Designing a minibinder against a Bacillaceae branched-chain amino acid aminotransferase

Target sequence: MDFQEAYVERCDKETENVLAVEEASFLNNKISYFKEHKNEYMYIELDAFEAVKIDGLTLEMDDVFGTYSVMAGLKLQKKWEAAIKNFLDENLSGEGPKYSMLFNQQDGLWDLNFTLNYLTSFEENESISKAVQIIIDFLATLNNHIK

Starting binder sequence: GRSLAVLERLERRRLWALFKAKAKEIMDDYEAKRAASGGGEEAEAILREYKARMKKAMEDDEARVRALRPEQAERRRQ

The two are predicted to dock like this:
């Protein structure tokens, strides 16, 4: 995975402060970094996000369920609500909450949250960059399904 | 960096975290009751209660998000 153009912020969950603007090489860390630093989340911008219609992506550890949570603004029209929900229902599998999506009329996009661990392609020993690629691939499949 | 839209989304993320904490509580209670159950009608009642509590938790989450949106719009005008 080569995201050399990535813009990466490491942020504090409690204060929302940017702790550091990281070099793209931060993405070479294991995703378990966030299990060891539960007070942090990552915000990332990538050129590749345009093709999958998201404005940016956050990744954090959910200490309650021991899973990774992904949040993004998904640029799909409200009329696709049922199709998006059906896709998510079919492609996320787990015992806890799988996803939340709420249309934000002010910004014209979906506030999408989903549990990364509930994708069959995800493995916990992966790098952050691999996890990001898995998310991009998942969203690409979603977008192809919606058209 | 993070736009105003992203920061407001992060505020809604916190509400999602509150829902997940409540959902975990409901799930743990269900598992404990199920494990102690003798089966049959008792097990069915426990499952119905679990589903009702989870539905209520989801509705409460939606209400919290709905209440937050007018506040965010007003703050943007400030």
């Amino acid at each position: 995975m080569d995201f050399q153009e990535a813009y990466v912020e490491r942020c504090d969950k409690e204060t929302e402060n940017v702790l550091a603007v990281e070099e793209a090489s931060f993405l070479n860390n294991k995703i378990s970094y966030f299990k060891e630093h539960k007070n942090e989340y990552m915000y990332i911008e990538l050129d590749a996000f345009e093709a999958v219609k998201i404005d940016g992506l956050t990744l954090e550890m959910d200490d309650v369920f021991g899973t990774y949570s992904v949040m993004a603004g998904l640029k799909l029209q409200k009329k696709w609500e049922a199709a998006i929900k059906n896709f998510l229902d079919e492609n996320l599998s787990g015992e806890g909450p799988k996803y939340s999506m709420l249309f934000n009329q002010q910004d014209g996009l979906w506030d999408l949250n989903f549990t990364l661990n509930y994708l069959t392609s995800f493995e916990e020993n992966e790098s952050i960059s691999k996890a990001v690629q898995i998310i991009i691939d998942f969203l690409a499949t979603l977008n192809n399904h919606i058209k | 960096g993070r736009s105003l839209a992203v920061l407001e989304r992060l505020e809604r993320r916190r509400l999602w975290a509150l829902f997940k904490a409540k959902a975990k509580e409901i799930m743990d209670d269900y598992e404990a009751k199920r494990a102690a159950s003798g089966g049959g009608e008792e097990a069915e009642a426990i499952l119905r209660e679990y589903k009702a509590r989870m539905k209520k938790a989801m509705e409460d989450d939606e209400a919290r998000v709905r209440a937050l949106r007018p506040e965010q719009a007003e703050r943007r005008r400030q």

The structures and outcomes described here come from a structural model, so they are plausible predictions that no measurement has verified.

1. Following R14H and K20R, both in the binder's first helix, the target is predicted to be bound less well than by the starting design. R14 forms a salt bridge with target E16 and hydrogen bonds to the backbone of target K13 and E14, whereas H14 makes no lasting contact. R20 keeps the lysine's contacts with target D62, F65 and P97 but loses its hydrogen bond to S69. The shorter, mostly neutral histidine is a plausible culprit, although the mutations are not separated. The starting design remains the current lead.

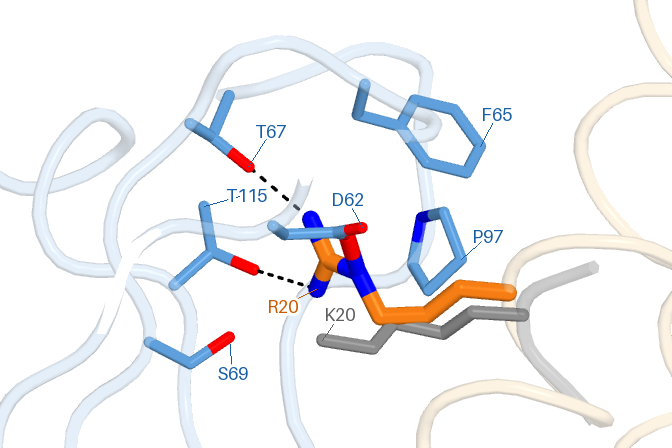
K20R is shown with target D62, F65, S69 and P97, with the old side chain in gray, the new one in orange and target residues in blue. Each close-up shows one of several predicted models, with close polar atoms joined by dashes; the text follows the consensus of the predictions, so the two can differ.

2. Predicted binding by the K20L variant surpasses that of the current lead. Leucine gives up the salt bridge to target D62 and the hydrogen bond to S69, yet still rests against D62, F65 and P97. A phenylalanine and a proline offer a nonpolar surface, which probably suits leucine better than a charged group that is costly to strip of water. Elsewhere, binder R69 gains a salt bridge to target D111. K20L is carried forward.

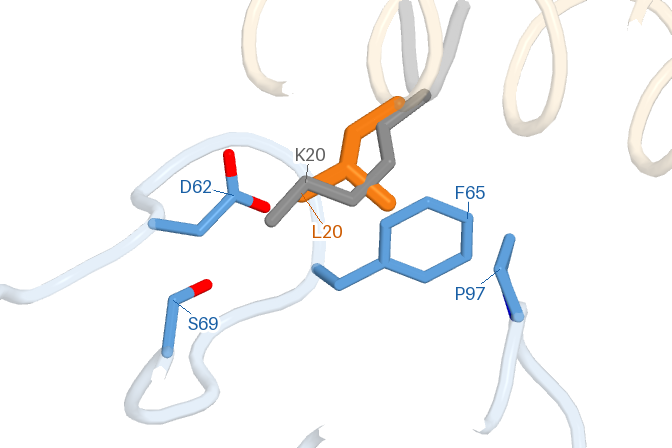
K20L is shown with target D62, F65, S69 and P97.

3. With L20V, the binder is expected to hold the target more loosely than the current lead does. Valine touches target V64 and F65 but no longer reaches D62 or P97. Being nonpolar is apparently not enough here: valine is a carbon shorter than leucine and is also less at home in a helix. L20 stays.

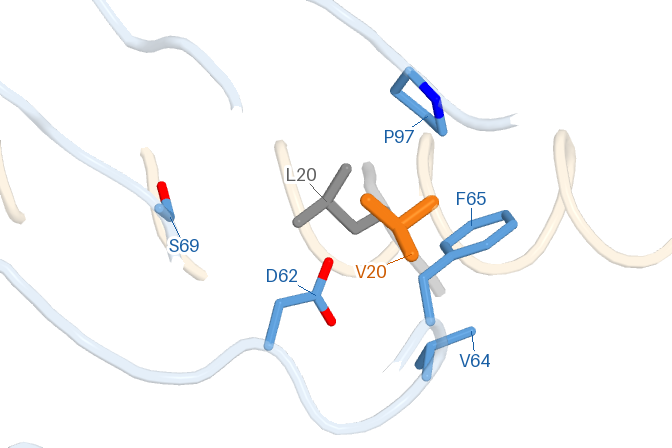
L20V is shown with target D62, V64, F65, S69 and P97.

4. Following M27L, further along the first helix, the target should be bound about as well as by the current lead, according to the model. Methionine lies against target F65, E95 and G96, while leucine only grazes F65 and E95. Since the looser fit costs little, this contact may be peripheral. M27 is retained.

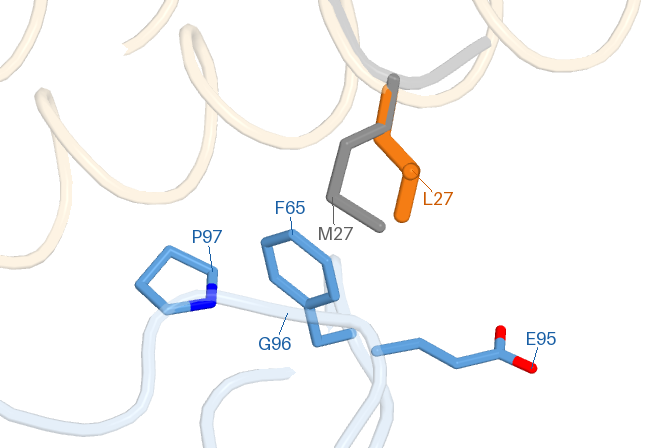
M27L is shown with target F65, E95, G96 and P97.

5. Computed binding by the R2Y variant resembles that of the current lead. In the binder's N-terminal loop, R2 forms a salt bridge with target E9, hydrogen bonds to Y41 and leans on Y43. Tyrosine loses the Y41 bond but stays against E9 and Y43, replacing the salt bridge with a hydrogen bond. A large side chain that can donate a hydrogen bond seems sufficient, charged or not. R2 stays.

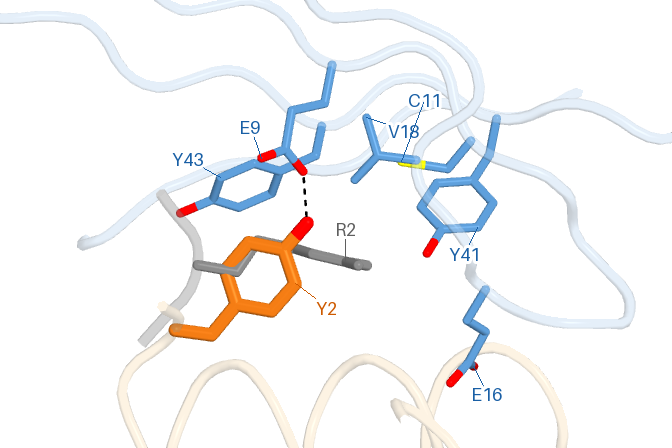
R2Y is shown with target E9, Y41, Y43 and their neighbours.

6. With R69M, in the second helix, the binder is predicted to grip the target more tightly than the current lead does. Arginine touches target N104 and forms a salt bridge with D111; methionine lies against both without a charge. Binder R9 also comes into closer contact with target D111. That aspartate already has binder R9 and R12 nearby, so a further arginine may crowd positive charge where a flexible, neutral chain fits comfortably. R69M joins K20L in the current lead.

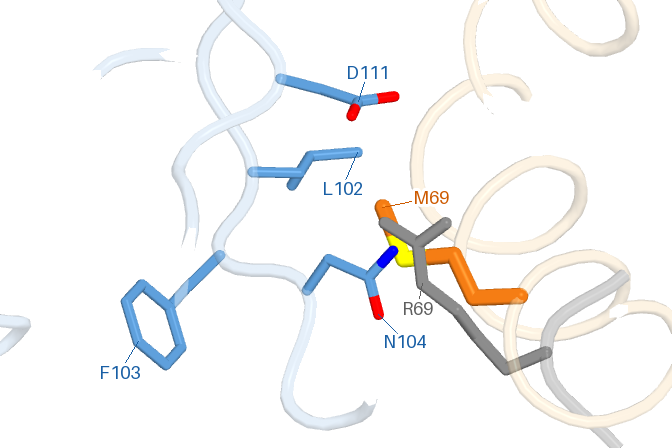
R69M is shown with target L102, F103, N104 and D111.

7. Following D61Y and V65A, both in the second helix, the target is predicted to be bound about as well as by the current lead. Binder D61 has no persistent partner, whereas Y61 reaches target N113 with a hydrogen bond. Shortening binder V65 to alanine leaves it only brushing target L102. A gain and a loss may cancel, or both may be unimportant. Neither mutation is kept from this design.

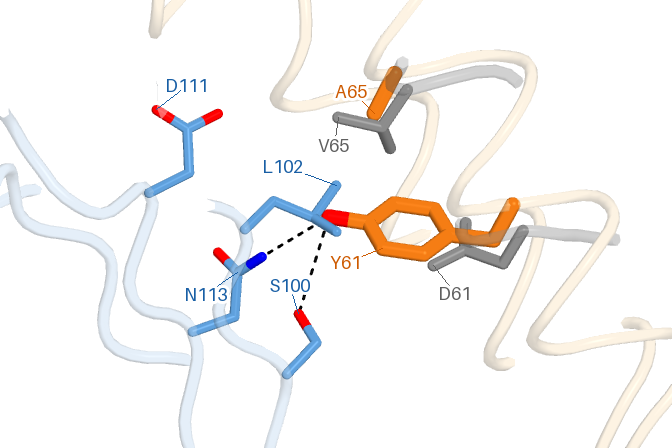
D61Y and V65A are shown with target S100, L102, D111 and N113.

8. Modelled binding by the variant with A17K and A23L falls far behind that of the current lead. In the first helix, A17 just grazes target D62, and K17 forms a salt bridge with D63. L23 rests on target P97, as the alanine does. These contacts do not explain so large a drop. Added bulk may shift the helix, since binder R13 loses contact with target K13 and Y41, but neither mutation can be singled out. Both alanines stay.

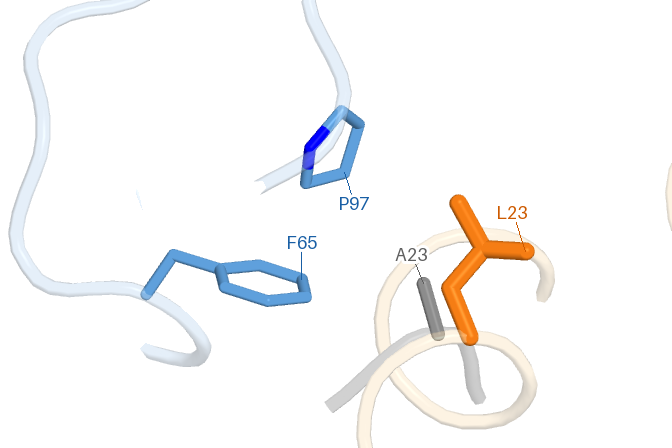
A23L is shown with target F65 and P97.

9. With R13H and A21P, both in the first helix, the binder is expected to hold the target more weakly than the current lead does. R13 spans target K13, Y41, E60 and M71, with a salt bridge to E60; histidine keeps only a hydrogen bond to E60 and contact with M71. P21 sits more closely against target V64 than alanine does, but proline lacks the backbone NH that a helix needs. Binder W16 and F19 also lose touch with target Y99 and P97, respectively. Either mutation could be responsible, and both are dropped.

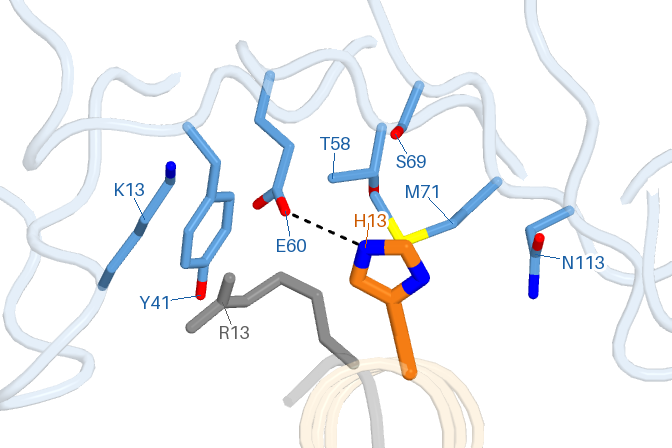
R13H is shown with target K13, Y41, E60, M71 and their neighbours.

10. Following A73V, late in the second helix, the model has the target bound much as it is by the current lead. Alanine touches target Q106, while valine has no consistent partner. This contact probably contributes little, and A73 stays.

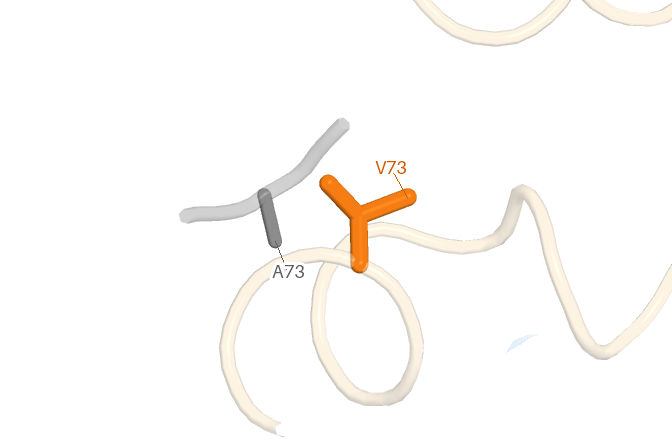
A73V is shown with the old binder laid onto the new pose and no target residue near enough to draw.

11. Predicted binding by the variant with R13H alone is similar to that of the current lead. Histidine again hydrogen bonds to target E60 and touches M71, giving up arginine's salt bridge and its reach to K13 and Y41. The charge thus appears dispensable. By comparison, the loss in design 9 probably comes from the helix-disrupting A21P, alone or in combination with R13H. R13 is retained.

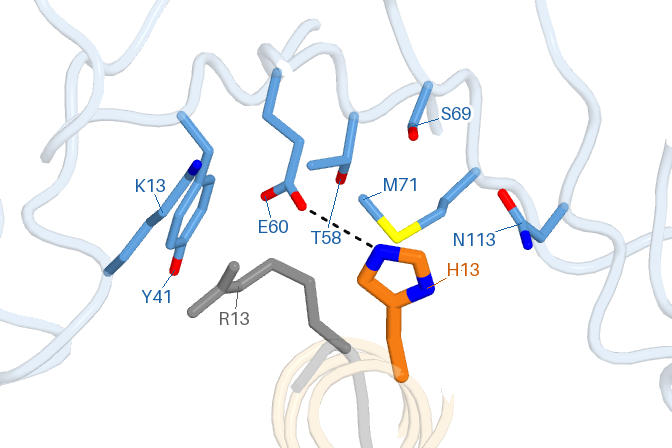
R13H is shown with target K13, Y41, E60, M71 and their neighbours.

12. With F19H in the first helix and D61Y in the second, the binder is computed to hold the target more tightly than the current lead does. H19 lies against target P97, as phenylalanine does, but with a smaller, more polar ring. Where binder D61 finds no partner, Y61 rests on target S100 and hydrogen bonds to S100 and N113. These new contacts offer an appealing explanation, but D61Y brings no net gain alongside V65A in design 7, and neither mutation is tested alone. Both are carried forward.

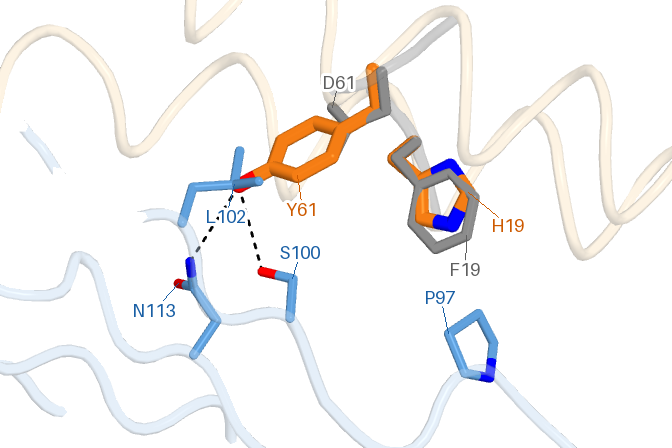
D61Y and F19H are shown with target P97, S100, L102 and N113.

13. Following M69H, the target is predicted to be bound less well than by the current lead. Histidine still touches target N104 and trades methionine's close fit against D111 for a hydrogen bond. Binder R9 meanwhile loses contact with target A72 and G73. As both arginine and histidine fare worse than methionine, this site seems to prefer a pliable nonpolar chain to a polar partner for the aspartate. M69 stays.

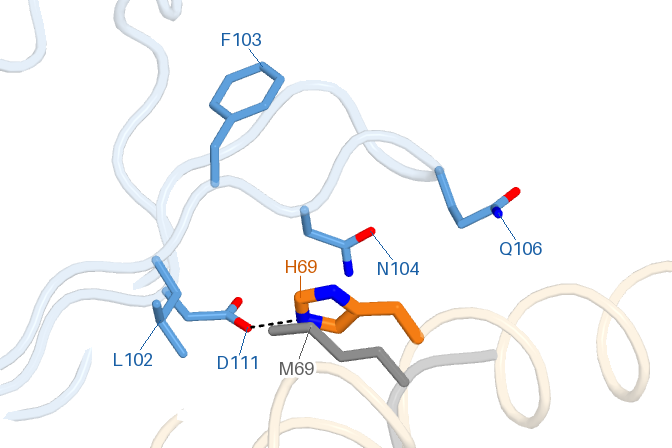
M69H is shown with target L102, F103, N104, Q106 and D111.

14. Modelled binding by the R12K variant trails that of the current lead. Lysine preserves this first-helix position's salt bridge to target D111, so its own contacts do not explain the result. However, binder R9 and M69 no longer fit closely against D111. Arginine's broad, flat charged group may organize this cluster better than lysine's compact amine. R12 is kept.

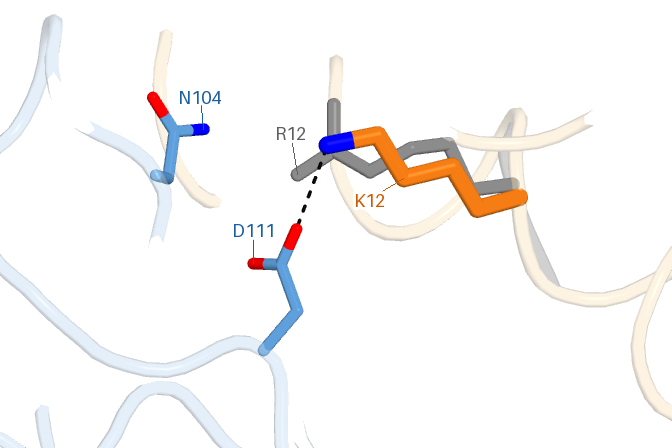
R12K is shown with target N104 and D111.

15. With R9Y, also in the first helix, the binder is expected to hold the target more loosely than the current lead does. R9 forms salt bridges with target D55 and D111 and lies along M71, A72 and G73. Tyrosine keeps only the M71 contact, and binder Y61 also loses its hold on target S100. A rigid, neutral ring presumably cannot replace a long cation serving this acidic region. R9 stays.

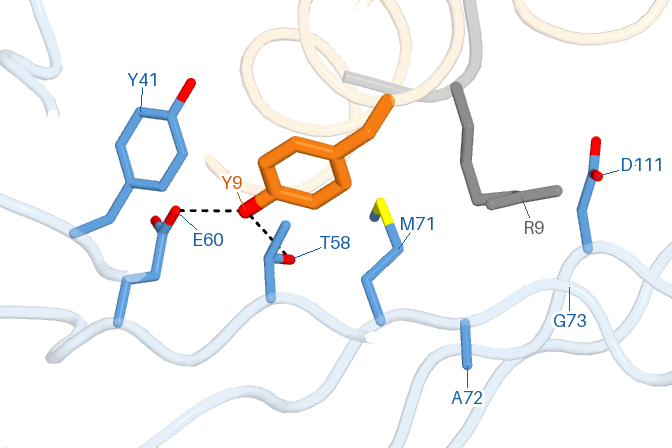
R9Y is shown with target M71, A72, G73, D111 and their neighbours.

16. Following R12Y and L20Y, the model has the target bound less well than by the current lead. Y12 touches target D111 but cannot form arginine's salt bridge. Y20 keeps leucine's contacts with target D62, F65 and P97 and adds hydrogen bonds to S69 and T115. Losing R12 could account for the decline, in line with design 14, so the effect of tyrosine at position 20 remains unresolved. Neither mutation is kept.

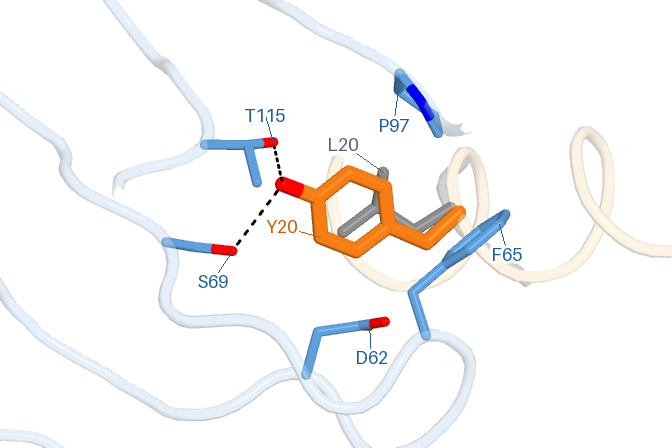
L20Y is shown with target D62, F65, S69, P97 and T115.

17. Predicted binding by the variant with G1R and R13Y is close to that of the current lead. At the binder's N-terminus, glycine merely skims target Y7 and E45, while R1 lies against Y7 and hydrogen bonds to E45 through its backbone. Y13 gives up arginine's salt bridges to target E16 and E60, but hydrogen bonds to E60 and S69 and still touches M71. This fits the tolerance seen in design 11, though the mutations could offset each other. The current lead is unchanged.

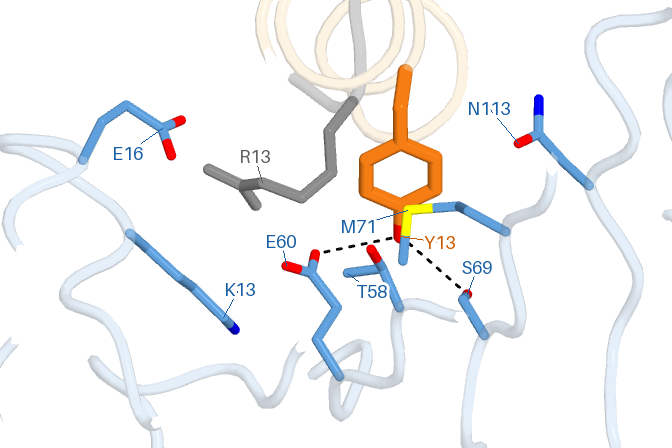
R13Y is shown with target K13, E16, E60, S69, M71 and their neighbours.

The best design overall is design 12, which carries F19H, K20L, D61Y and R69M. It is predicted to bind far better than the starting design, and its interface is modelled with confidence.

Final binder sequence: GRSLAVLERLERRRLWALHLAKAKEIMDDYEAKRAASGGGEEAEAILREYKARMKKAMEDYEARVRALMPEQAERRRQ

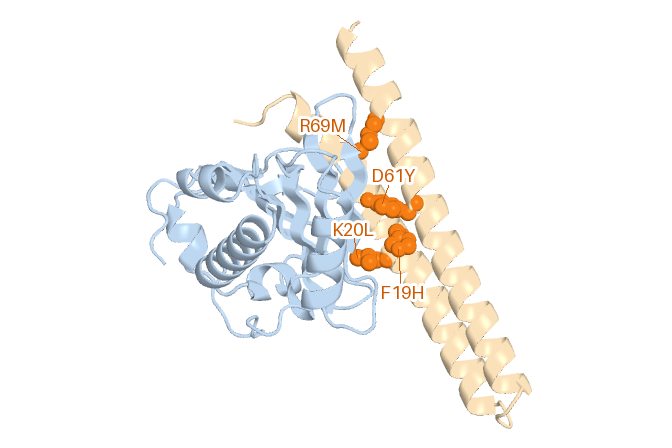
The final complex is shown with the target in pale blue, the binder in pale orange and the side chains that differ from the start as orange spheres.

For this target, the predictions favor a first helix that pairs positive charge with nonpolar contact. Arginines at binder positions 9 and 12 serve the acidic site around target D111, with R9 also reaching D55. Leucine at binder position 20 suits the surface formed by target F65 and P97. Binder W16 lies against target P97, Y99, S100 and N113, while V6 and L10 meet target Y43 and Y41, although these positions are never varied. R14, paired with target E16, is probably worth keeping.

On the second helix, the predictions favor a flexible, nonpolar methionine at position 69, against target N104 and D111. Y61, hydrogen bonding to target S100 and N113, is favored together with H19 on the first helix. Binder positions 2, 13, 27 and 73 tolerate the substitutions tried, though every variant at 2 and 13 keeps a hydrogen bond to the neighbouring target glutamate.

The predictions argue against replacing R9 or R12, shortening L20 to valine, placing arginine or histidine at position 69, putting proline within the first helix, and enlarging A17 and A23 together. An extra salt bridge or hydrogen bond is not enough by itself to improve predicted binding.